A helical minibinder against a phage tail protein

A phenylalanine lies on a strand of this phage tail protein from Bacteroidota, its aromatic ring part of a site otherwise rich in aspartate, glutamate and other polar residues. The starting binder is a 65-residue, three-helix design that lays its first helix across the target's strands. Every structure and outcome described here comes from computation, and none from laboratory measurement.

Target sequence: MTSKRYYISLDDKIIGTTELEKADAPMGIVFGQIQFNDIIFGYDFFKKYCLENIIELADSYPEDKFISTRTIEKLKVINEKGIEIKSKGNQVSGMDGDEFEITLEGVAYPFFEEEFPHHVTAYNDQFKESE

Starting binder sequence: KRKMTKAELLKAAARIKMAVALGFDVEEKVDFFKNLDKYYDVDEEELDKLYEELKKEVKEQKEKQ

Modelled complex:
């Protein structure tokens, strides 16, 4: 399966989509650009959301309008079949005027290989000539 | 060399910081990050700053364990 669209839910409301187009397959990491469905979503929104919900930030650079979060428990990434992509943690990171990125780290096997077989194949292909 | 923007550099560092917080072994990723200037046109001053932050976070995570 090569689904390219995932829905991002925050507090049970869809806030955007992502393709989760990049990965580090051995570590169970997938990440991708966020396509927000409203222009309100950006640095100020996530800074305020995290402060109000007592969520630690990994980074906040106000002069650049760059933010990166720790795990947001109410943030879920859902495939087109309605199945949540479970992980050990998530991160929203980005800068106003640039792209925001969603990262899921610690997606367990065999689910990772079942959902993202193309990422597993791409990783394995980079080592074929060394076998 | 392809240019790596400040935003891309910050996001790359953020992903490594998340992996550190989750207890993953990031030594190879931190080494690759330190050497991004060999592969990309990148602001070396910003790269050095972020590398020092990553080393600090790795050290702090090890001290919690």
């Amino acid at each position: 399966m090569t689904s390219k669209r995932y829905y991002i839910s925050l507090d049970d409301k869809i806030i955007g989509t992502t393709e989760l187009e990049k990965a580090d397959a051995p570590m169970g990491i997938v990440f991708g650009q966020i396509q927000f469905n409203d222009i309100i979503f950006g640095y100020d929104f996530f800074k305020k959301y995290c402060l109000e919900n007592i969520i630690e930030l990994a980074d906040s650079y106000p002069e650049d309008k760059f933010i990166s979060t720790r795990t947001i428990e109410k943030l879920k990434v859902i495939n087109e079949k309605g199945i949540e992509i479970k992980s050990k943690g998530n991160q929203v990171s980005g800068m106003d005027g640039d792209e925001f990125e969603i990262t899921l780290e610690g997606v367990a096997y065999p689910f990772f290989e079942e959902e993202f077989p193309h990422h597993v194949t791409a990783y394995n292909d980079q080592f074929k000539e060394s076998e | 060399k392809r240019k790596m923007t400040k935003a891309e550099l910050l996001k790359a560092a953020a992903r490594i910081k998340m992996a550190v917080a989750l207890g993953f072994d990031v030594e190879e990723k931190v080494d690759f990050f330190k050497n991004l200037d060999k592969y990309y046109d990148v602001d070396e001053e910003e790269l050095d700053k972020l590398y020092e932050e990553l080393k600090k976070e790795v050290k702090e995570q090890k001290e919690k364990q």

The phenylalanine is target Phe66, and binder Leu10 and Lys11 both rest against it. Along the same helix, binder Lys6, Arg15 and Lys17 form salt bridges with target Asp64, Glu101 and Asp59, respectively, while binder Met18 and Leu22 lie against target Glu105. Beyond this helix, binder Phe24 and Lys29 meet target Met27. Each variant is made from the current lead, the best design so far, and compared with it. Mutations always refer to the binder.

Asp25→Asn leaves predicted affinity about the same. This loop residue only grazes target Met27, whether as an acid or as an amide, so its charge appears to matter little. The starting design remains the lead.

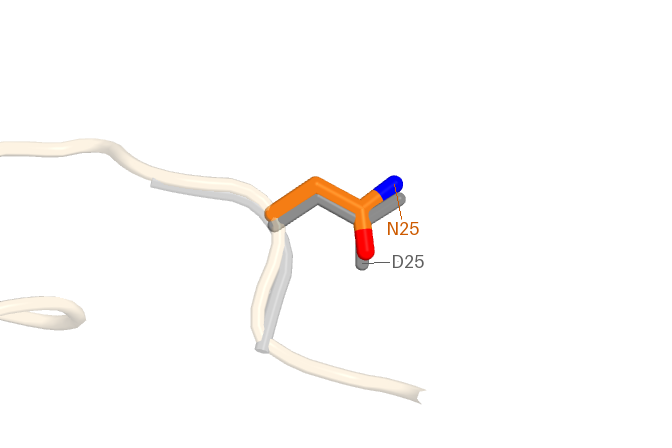
Asp25→Asn, with the old side chain in gray and the new in orange; target residues, blue in other close-ups, are too distant to be drawn. Each close-up shows one of several predicted models, with close polar atoms joined by dashes; the description keeps to bonds found in a majority of the models.

Leu10→Phe with Lys17→Ala gives much lower predicted affinity. Phenylalanine keeps the leucine's contacts with target Tyr61 and Phe66, but alanine gives up the salt bridge to target Asp59. The binder also shifts on the surface, and its Lys29 leaves target Asp24 and Met27. Either the added bulk or the missing charge could be responsible.

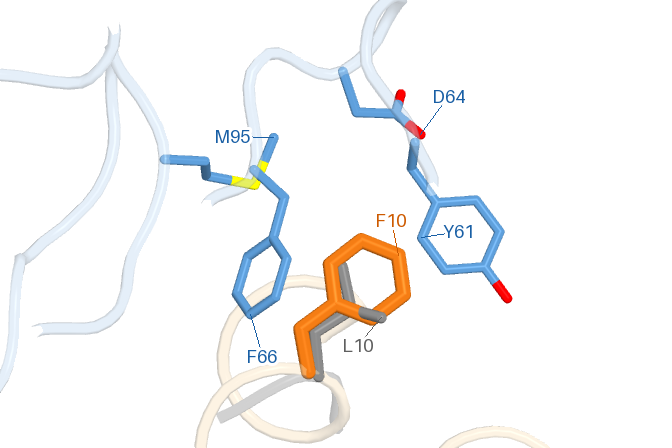
Leu10→Phe beside target Tyr61, Asp64, Phe66 and Met95.

With Lys11→Met and Arg15→Phe, predicted affinity is far lower. In the lead, the lysine donates a hydrogen bond to the backbone of target Glu99, and the arginine pairs with target Glu101. The variant cannot be placed on the target with confidence, so its contacts are unknown. Removing both positive charges from beside an acidic patch is a plausible cause.

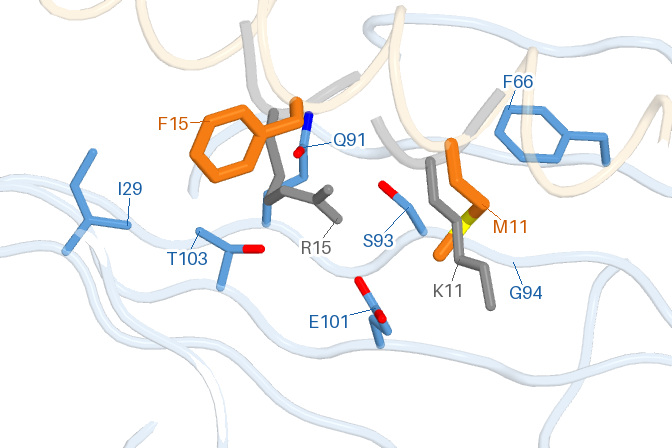
Lys11→Met and Arg15→Phe, with target residues including Phe66, Ser93, Glu101 and Thr103.

Ala14→Val together with Leu22→Pro also lowers predicted affinity sharply, and again no reliable binding arrangement emerges. The backbone of binder Ala14 normally hydrogen-bonds to target Gln91, and Leu22 lies against target Lys88 and Glu105. A branched valine may crowd a close approach, while proline may distort the end of the first helix; the pair does not separate these possibilities.

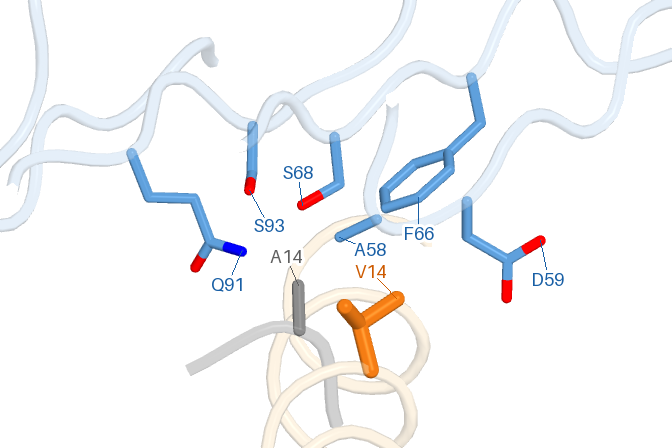
Ala14→Val among target Asp59, Phe66, Ser68 and Gln91.

Lys11→His, made alone, lowers predicted affinity. Histidine keeps contact with target Phe66, Ser93 and Glu101, preserves the hydrogen bond to the Glu99 backbone and adds one to Ser93, though it no longer reaches Gly94. Since histidine is shorter and mostly neutral, the result suggests that lysine's reach or charge is worth more than the new bond.

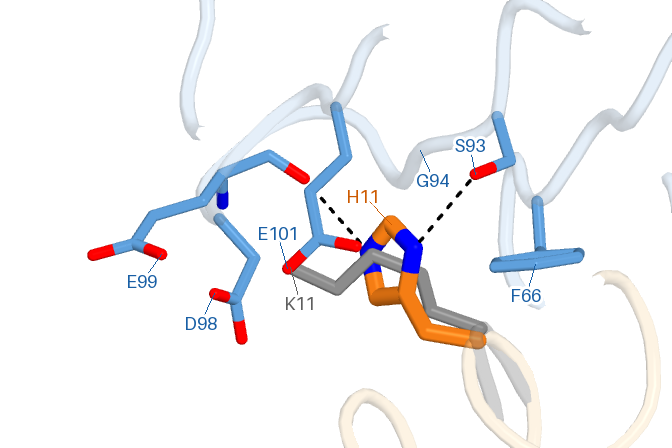
Lys11→His with target Phe66, Ser93, Glu99 and Glu101.

The variant carrying Ala7→Leu and Lys29→Arg has much lower predicted affinity. On the second helix, arginine reproduces the lysine's salt bridge to target Asp24 and its contact with Met27. On the first, leucine adds target Phe66 to the alanine's partners, Met95 and Asp98. Nearby, binder Lys11 leaves target Ser93 and Gly94 and trades its bond to the Glu99 backbone for a salt bridge with that residue. The leucine may be displacing its neighbor, although neither mutation is tested alone.

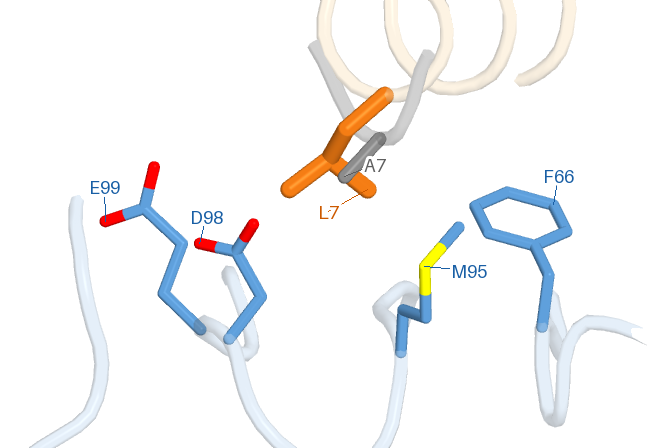
Ala7→Leu near target Phe66, Met95, Asp98 and Glu99.

Combining Lys11→Phe with Met18→Arg takes predicted affinity far lower. The ring occupies the lysine's surroundings but cannot donate a hydrogen bond to target Glu99. Arginine abandons the methionine's contacts with target Gly89, Asn90 and Gln91 and lies against Thr103 and Glu105 without forming a salt bridge. Binder Ala14 and Ala19 also lose their backbone hydrogen bonds to the target, suggesting a less well seated helix.

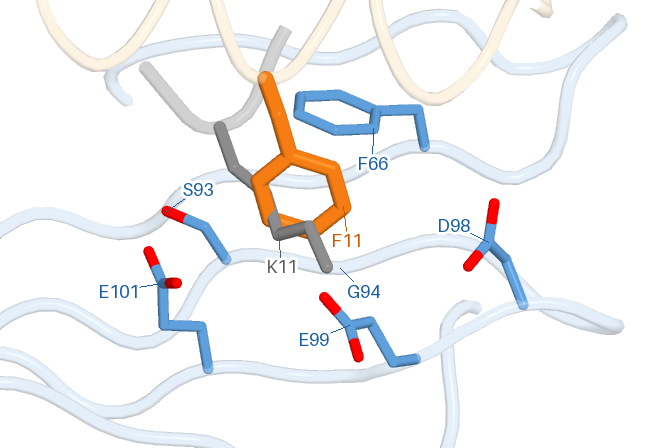
Lys11→Phe with target Phe66, Ser93, Gly94, Glu99 and Glu101.

For Leu10→Arg with Leu22→Met, predicted affinity is much lower. Methionine retains the leucine's partners, target Lys88 and Glu105. Arginine still lies on target Tyr61 and Phe66, but it also forms a salt bridge with Asp64, while binder Lys6 loses its own. The variant may therefore merely exchange one ion pair for another while putting a charged residue on an aromatic patch.

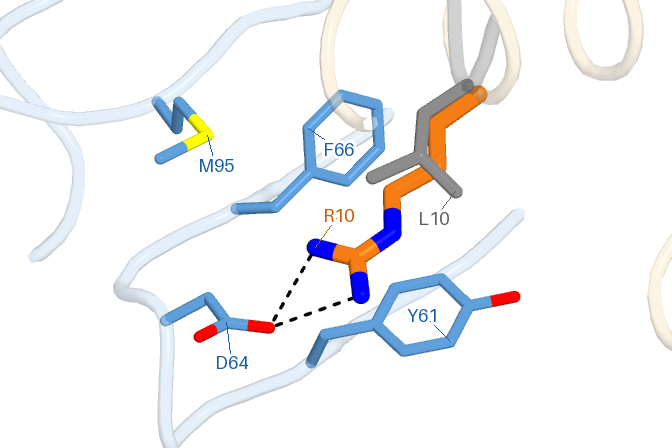
Leu10→Arg beside target Tyr61, Asp64, Phe66 and Met95.

Met18→Asn with Val20→Ile gives higher predicted affinity. Where methionine simply rested on the target's strands, asparagine hydrogen-bonds to the backbone of target Asn90 and to Glu105, and stays against Gln91. Binder Arg15 gains a backbone hydrogen bond to target Gln91, and binder Phe24 reaches target Lys88. Position 20 has no lasting contact before or after, so the asparagine's fit to this polar surface is the likelier, though unproven, explanation. Both mutations pass into the current lead.

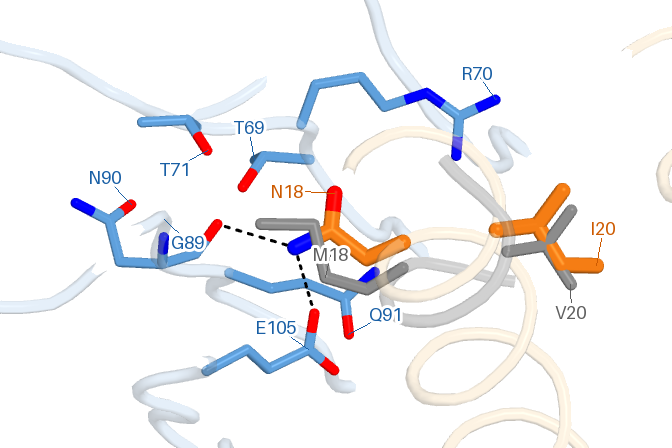
Met18→Asn and Val20→Ile, with target residues including Arg70, Asn90, Gln91 and Glu105.

Ala19→Leu raises predicted affinity further. Alanine met target Glu105 through a backbone hydrogen bond, whereas leucine presses against both Glu105 and the hydrophobic Ile29. This new nonpolar contact seems to outweigh some losses nearby, including the contacts of binder Arg15 with target Gln91 and Thr103. The variant becomes the current lead.

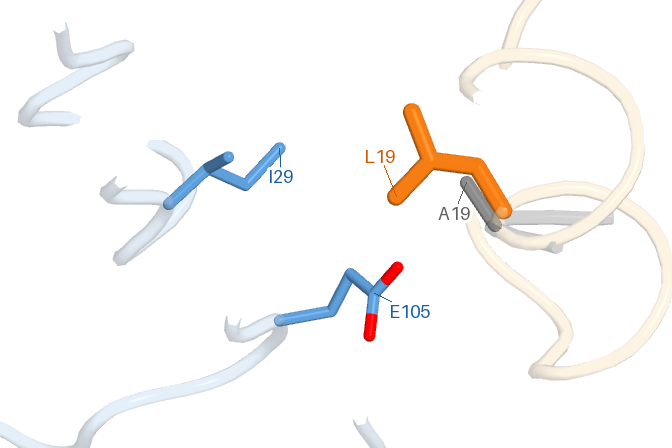
Ala19→Leu with target Ile29 and Glu105.

After Lys11→Ile, predicted affinity is far lower. Isoleucine still touches target Phe66, Ser93 and Glu101, but loses both the hydrogen bond to the Glu99 backbone and the salt bridge to Asp98 that lysine makes in this lead. Packing alone seems insufficient here, which agrees with the milder penalty for histidine, a residue that keeps the hydrogen bond.

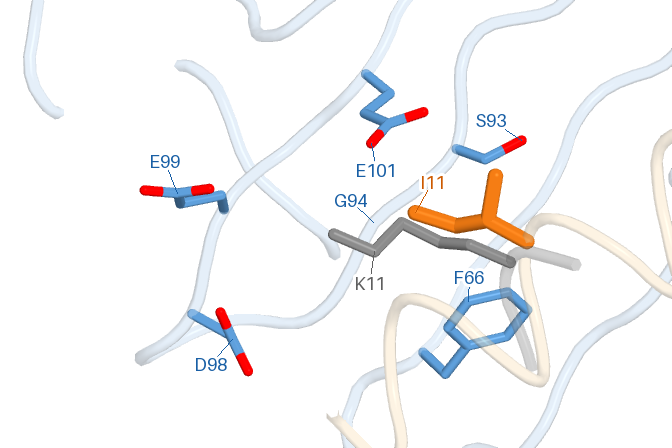
Lys11→Ile among target Phe66, Ser93, Asp98, Glu99 and Glu101.

Lys6→Asn likewise lowers predicted affinity by a wide margin. Near the start of the first helix, the salt bridge to target Asp64 disappears, and the shorter, neutral asparagine finds no stable partner. Binder Lys17 and Leu22, well along the helix, lose backbone hydrogen bonds to target Arg70 and Lys88. The ion pair may thus help position the whole helix.

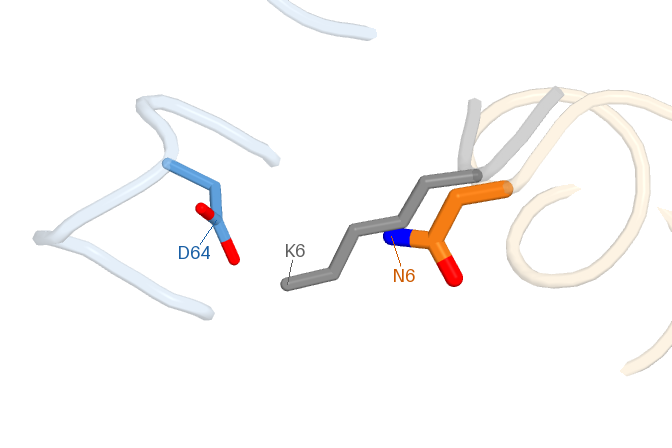
Lys6→Asn and target Asp64.

Pairing Leu10→Tyr with Lys17→Phe yields lower predicted affinity. Tyrosine keeps target Tyr61 and Phe66, reaches Met95 and hydrogen-bonds to Asp64. Phenylalanine, however, only brushes target Ala58 and Asp59, and the lysine's salt bridge to Asp59 and backbone bond to Arg70 are gone. The losses at position 17 may exceed any gain at position 10, but tyrosine itself is not shown to help.

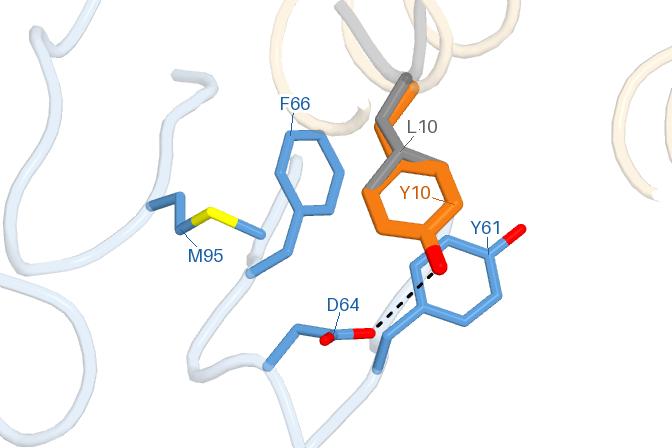
Leu10→Tyr beside target Tyr61, Asp64, Phe66 and Met95.

Leu10→Val on its own lowers predicted affinity. Valine touches the same target rings, Tyr61 and Phe66, but binder Ala7 and Lys11 lose their hold on target Asp98, and Lys11 also leaves target Glu101. Shorter than leucine and less suited to a helix, valine probably supports this part of the interface less well.

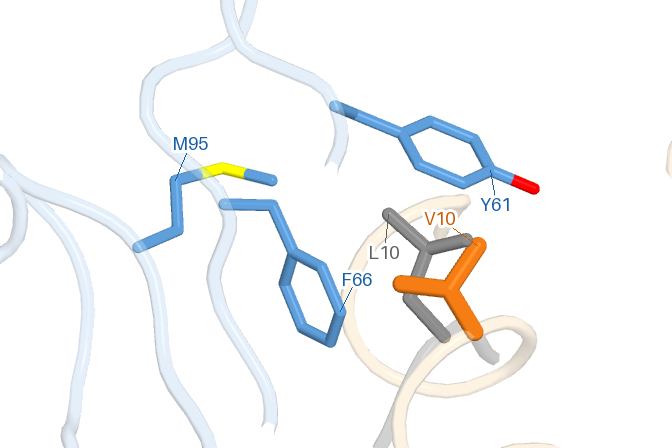
Leu10→Val with target Tyr61, Phe66 and Met95.

With Arg15→Asn and Ala21→Tyr, the design again has lower predicted affinity. Tyrosine rests on target Arg70, as alanine did, and gains no new partner. Asparagine only skims the strands, giving up the arginine's contact with target Phe31 and its salt bridge to Glu101. That loss is the more evident explanation, although the tyrosine could contribute.

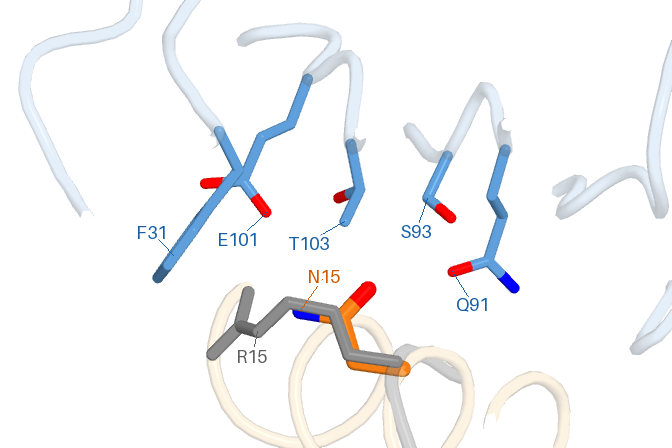
Arg15→Asn near target Phe31, Gln91, Ser93, Glu101 and Thr103.

Leu22→Tyr with Phe24→Val leaves predicted affinity much lower. In the lead, the leucine lies against target Lys88, Gly89 and Glu105 and bonds to Lys88 through its backbone; tyrosine retains only a glancing contact with Glu105. In the adjoining loop, valine keeps target Met27 but falls short of Lys88 and Glu105. Together the mutations appear to loosen the packing where the first helix ends.

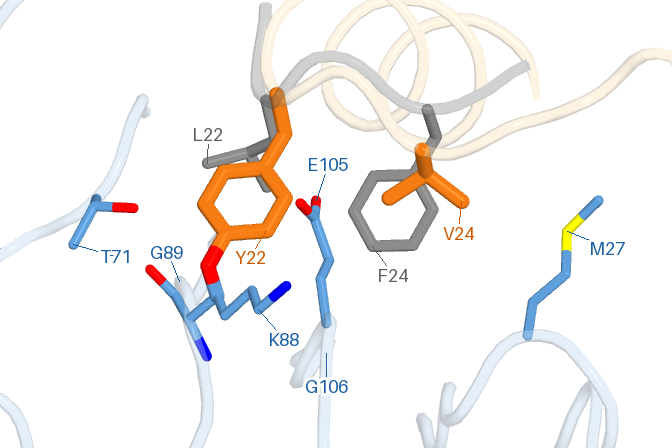
Leu22→Tyr and Phe24→Val, with target residues including Met27, Lys88, Gly89 and Glu105.

Introducing Lys6→Tyr and Phe24→Leu greatly lowers predicted affinity. Tyrosine hydrogen-bonds to target Asp64 and touches Met95, but cannot supply the lysine's charge. Leucine scarcely reaches target Met27 and loses the ring's contacts with Lys88 and Glu105. Both changes echo earlier losses at these positions, and either could account for the result.

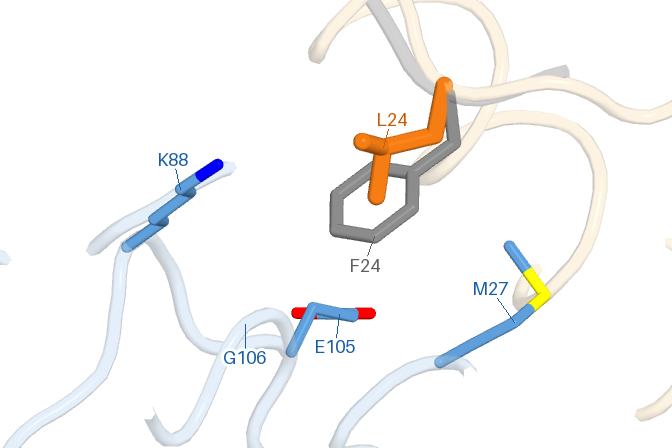
Phe24→Leu among target Met27, Lys88, Glu105 and Gly106.

Ala7→Arg with Lys29→Tyr results in far lower predicted affinity. Despite the nearby acids, arginine forms no salt bridge: it keeps target Met95 and loses Asp98, which also parts from binder Lys11. Tyrosine stays on target Met27 but replaces the salt bridge to Asp24 with a hydrogen bond. Crowding at position 7 and the loss of charge at position 29 are both plausible causes.

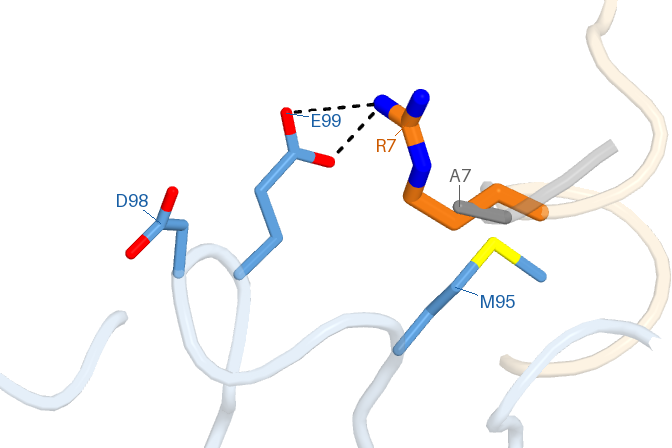
Ala7→Arg near target Met95, Asp98 and Glu99.

For Ala21→Glu with Glu46→Leu, predicted affinity is higher. Glutamate keeps the alanine's contact with target Arg70 and adds a salt bridge to it, despite lying near the like charge of target Glu56. On the third helix, position 46 goes from no regular contact to a light touch on target Tyr61, whose hydrogen-bond partner switches from binder Glu53 to Lys49. The new ion pair is an attractive explanation, but the leucine may share the credit. Both mutations are kept.

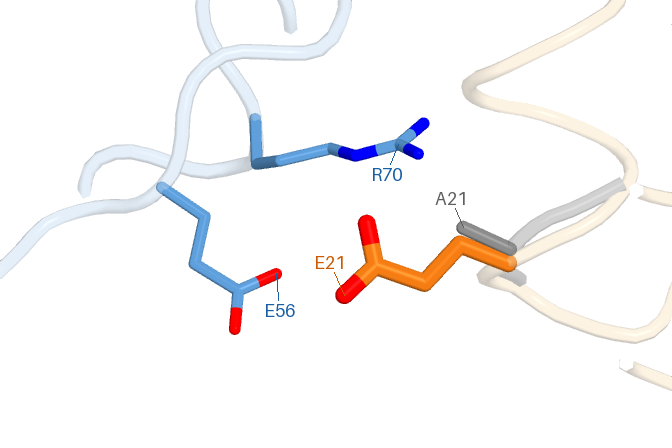
Ala21→Glu with target Glu56 and Arg70.

This variant is the best design overall, with much higher predicted affinity than the start and a confidently modelled interface. It carries Met18→Asn, Ala19→Leu, Val20→Ile, Ala21→Glu and Glu46→Leu.

Final binder sequence: KRKMTKAELLKAAARIKNLIELGFDVEEKVDFFKNLDKYYDVDEELLDKLYEELKKEVKEQKEKQ

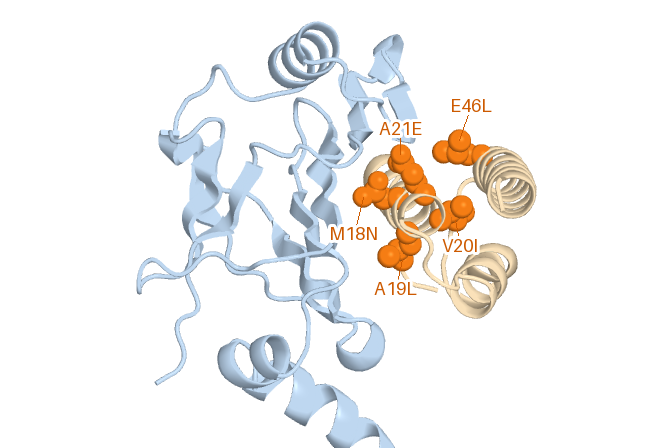
The final complex, with the target in pale blue, the binder in pale orange and the side chains that differ from the start as orange spheres.

The predictions favor a binder whose first helix meets the target's acids with long, positively charged side chains. The clearest cases, each tested alone, are binder Lys6, which pairs with target Asp64, and binder Lys11, which lies across target Phe66 and bonds to the Glu99 backbone. Paired mutations suggest, less directly, keeping binder Arg15, Lys17 and Lys29 opposite target Glu101, Asp59 and Asp24.

Between these charges, the predictions favor leucine at binder position 10, against target Tyr61 and Phe66, and at position 19, against target Ile29. With the caution due to paired changes, they also favor a small amide at 18 for target Asn90 and Glu105, an acid at 21 for target Arg70, and binder Leu22 and Phe24 over the target surface around Lys88 and Met27. The changes to avoid are neutral replacements for the basic residues, a smaller side chain at 10 and, more tentatively, added bulk at 7 or 14, loss of the ring at 24 and proline in the first helix.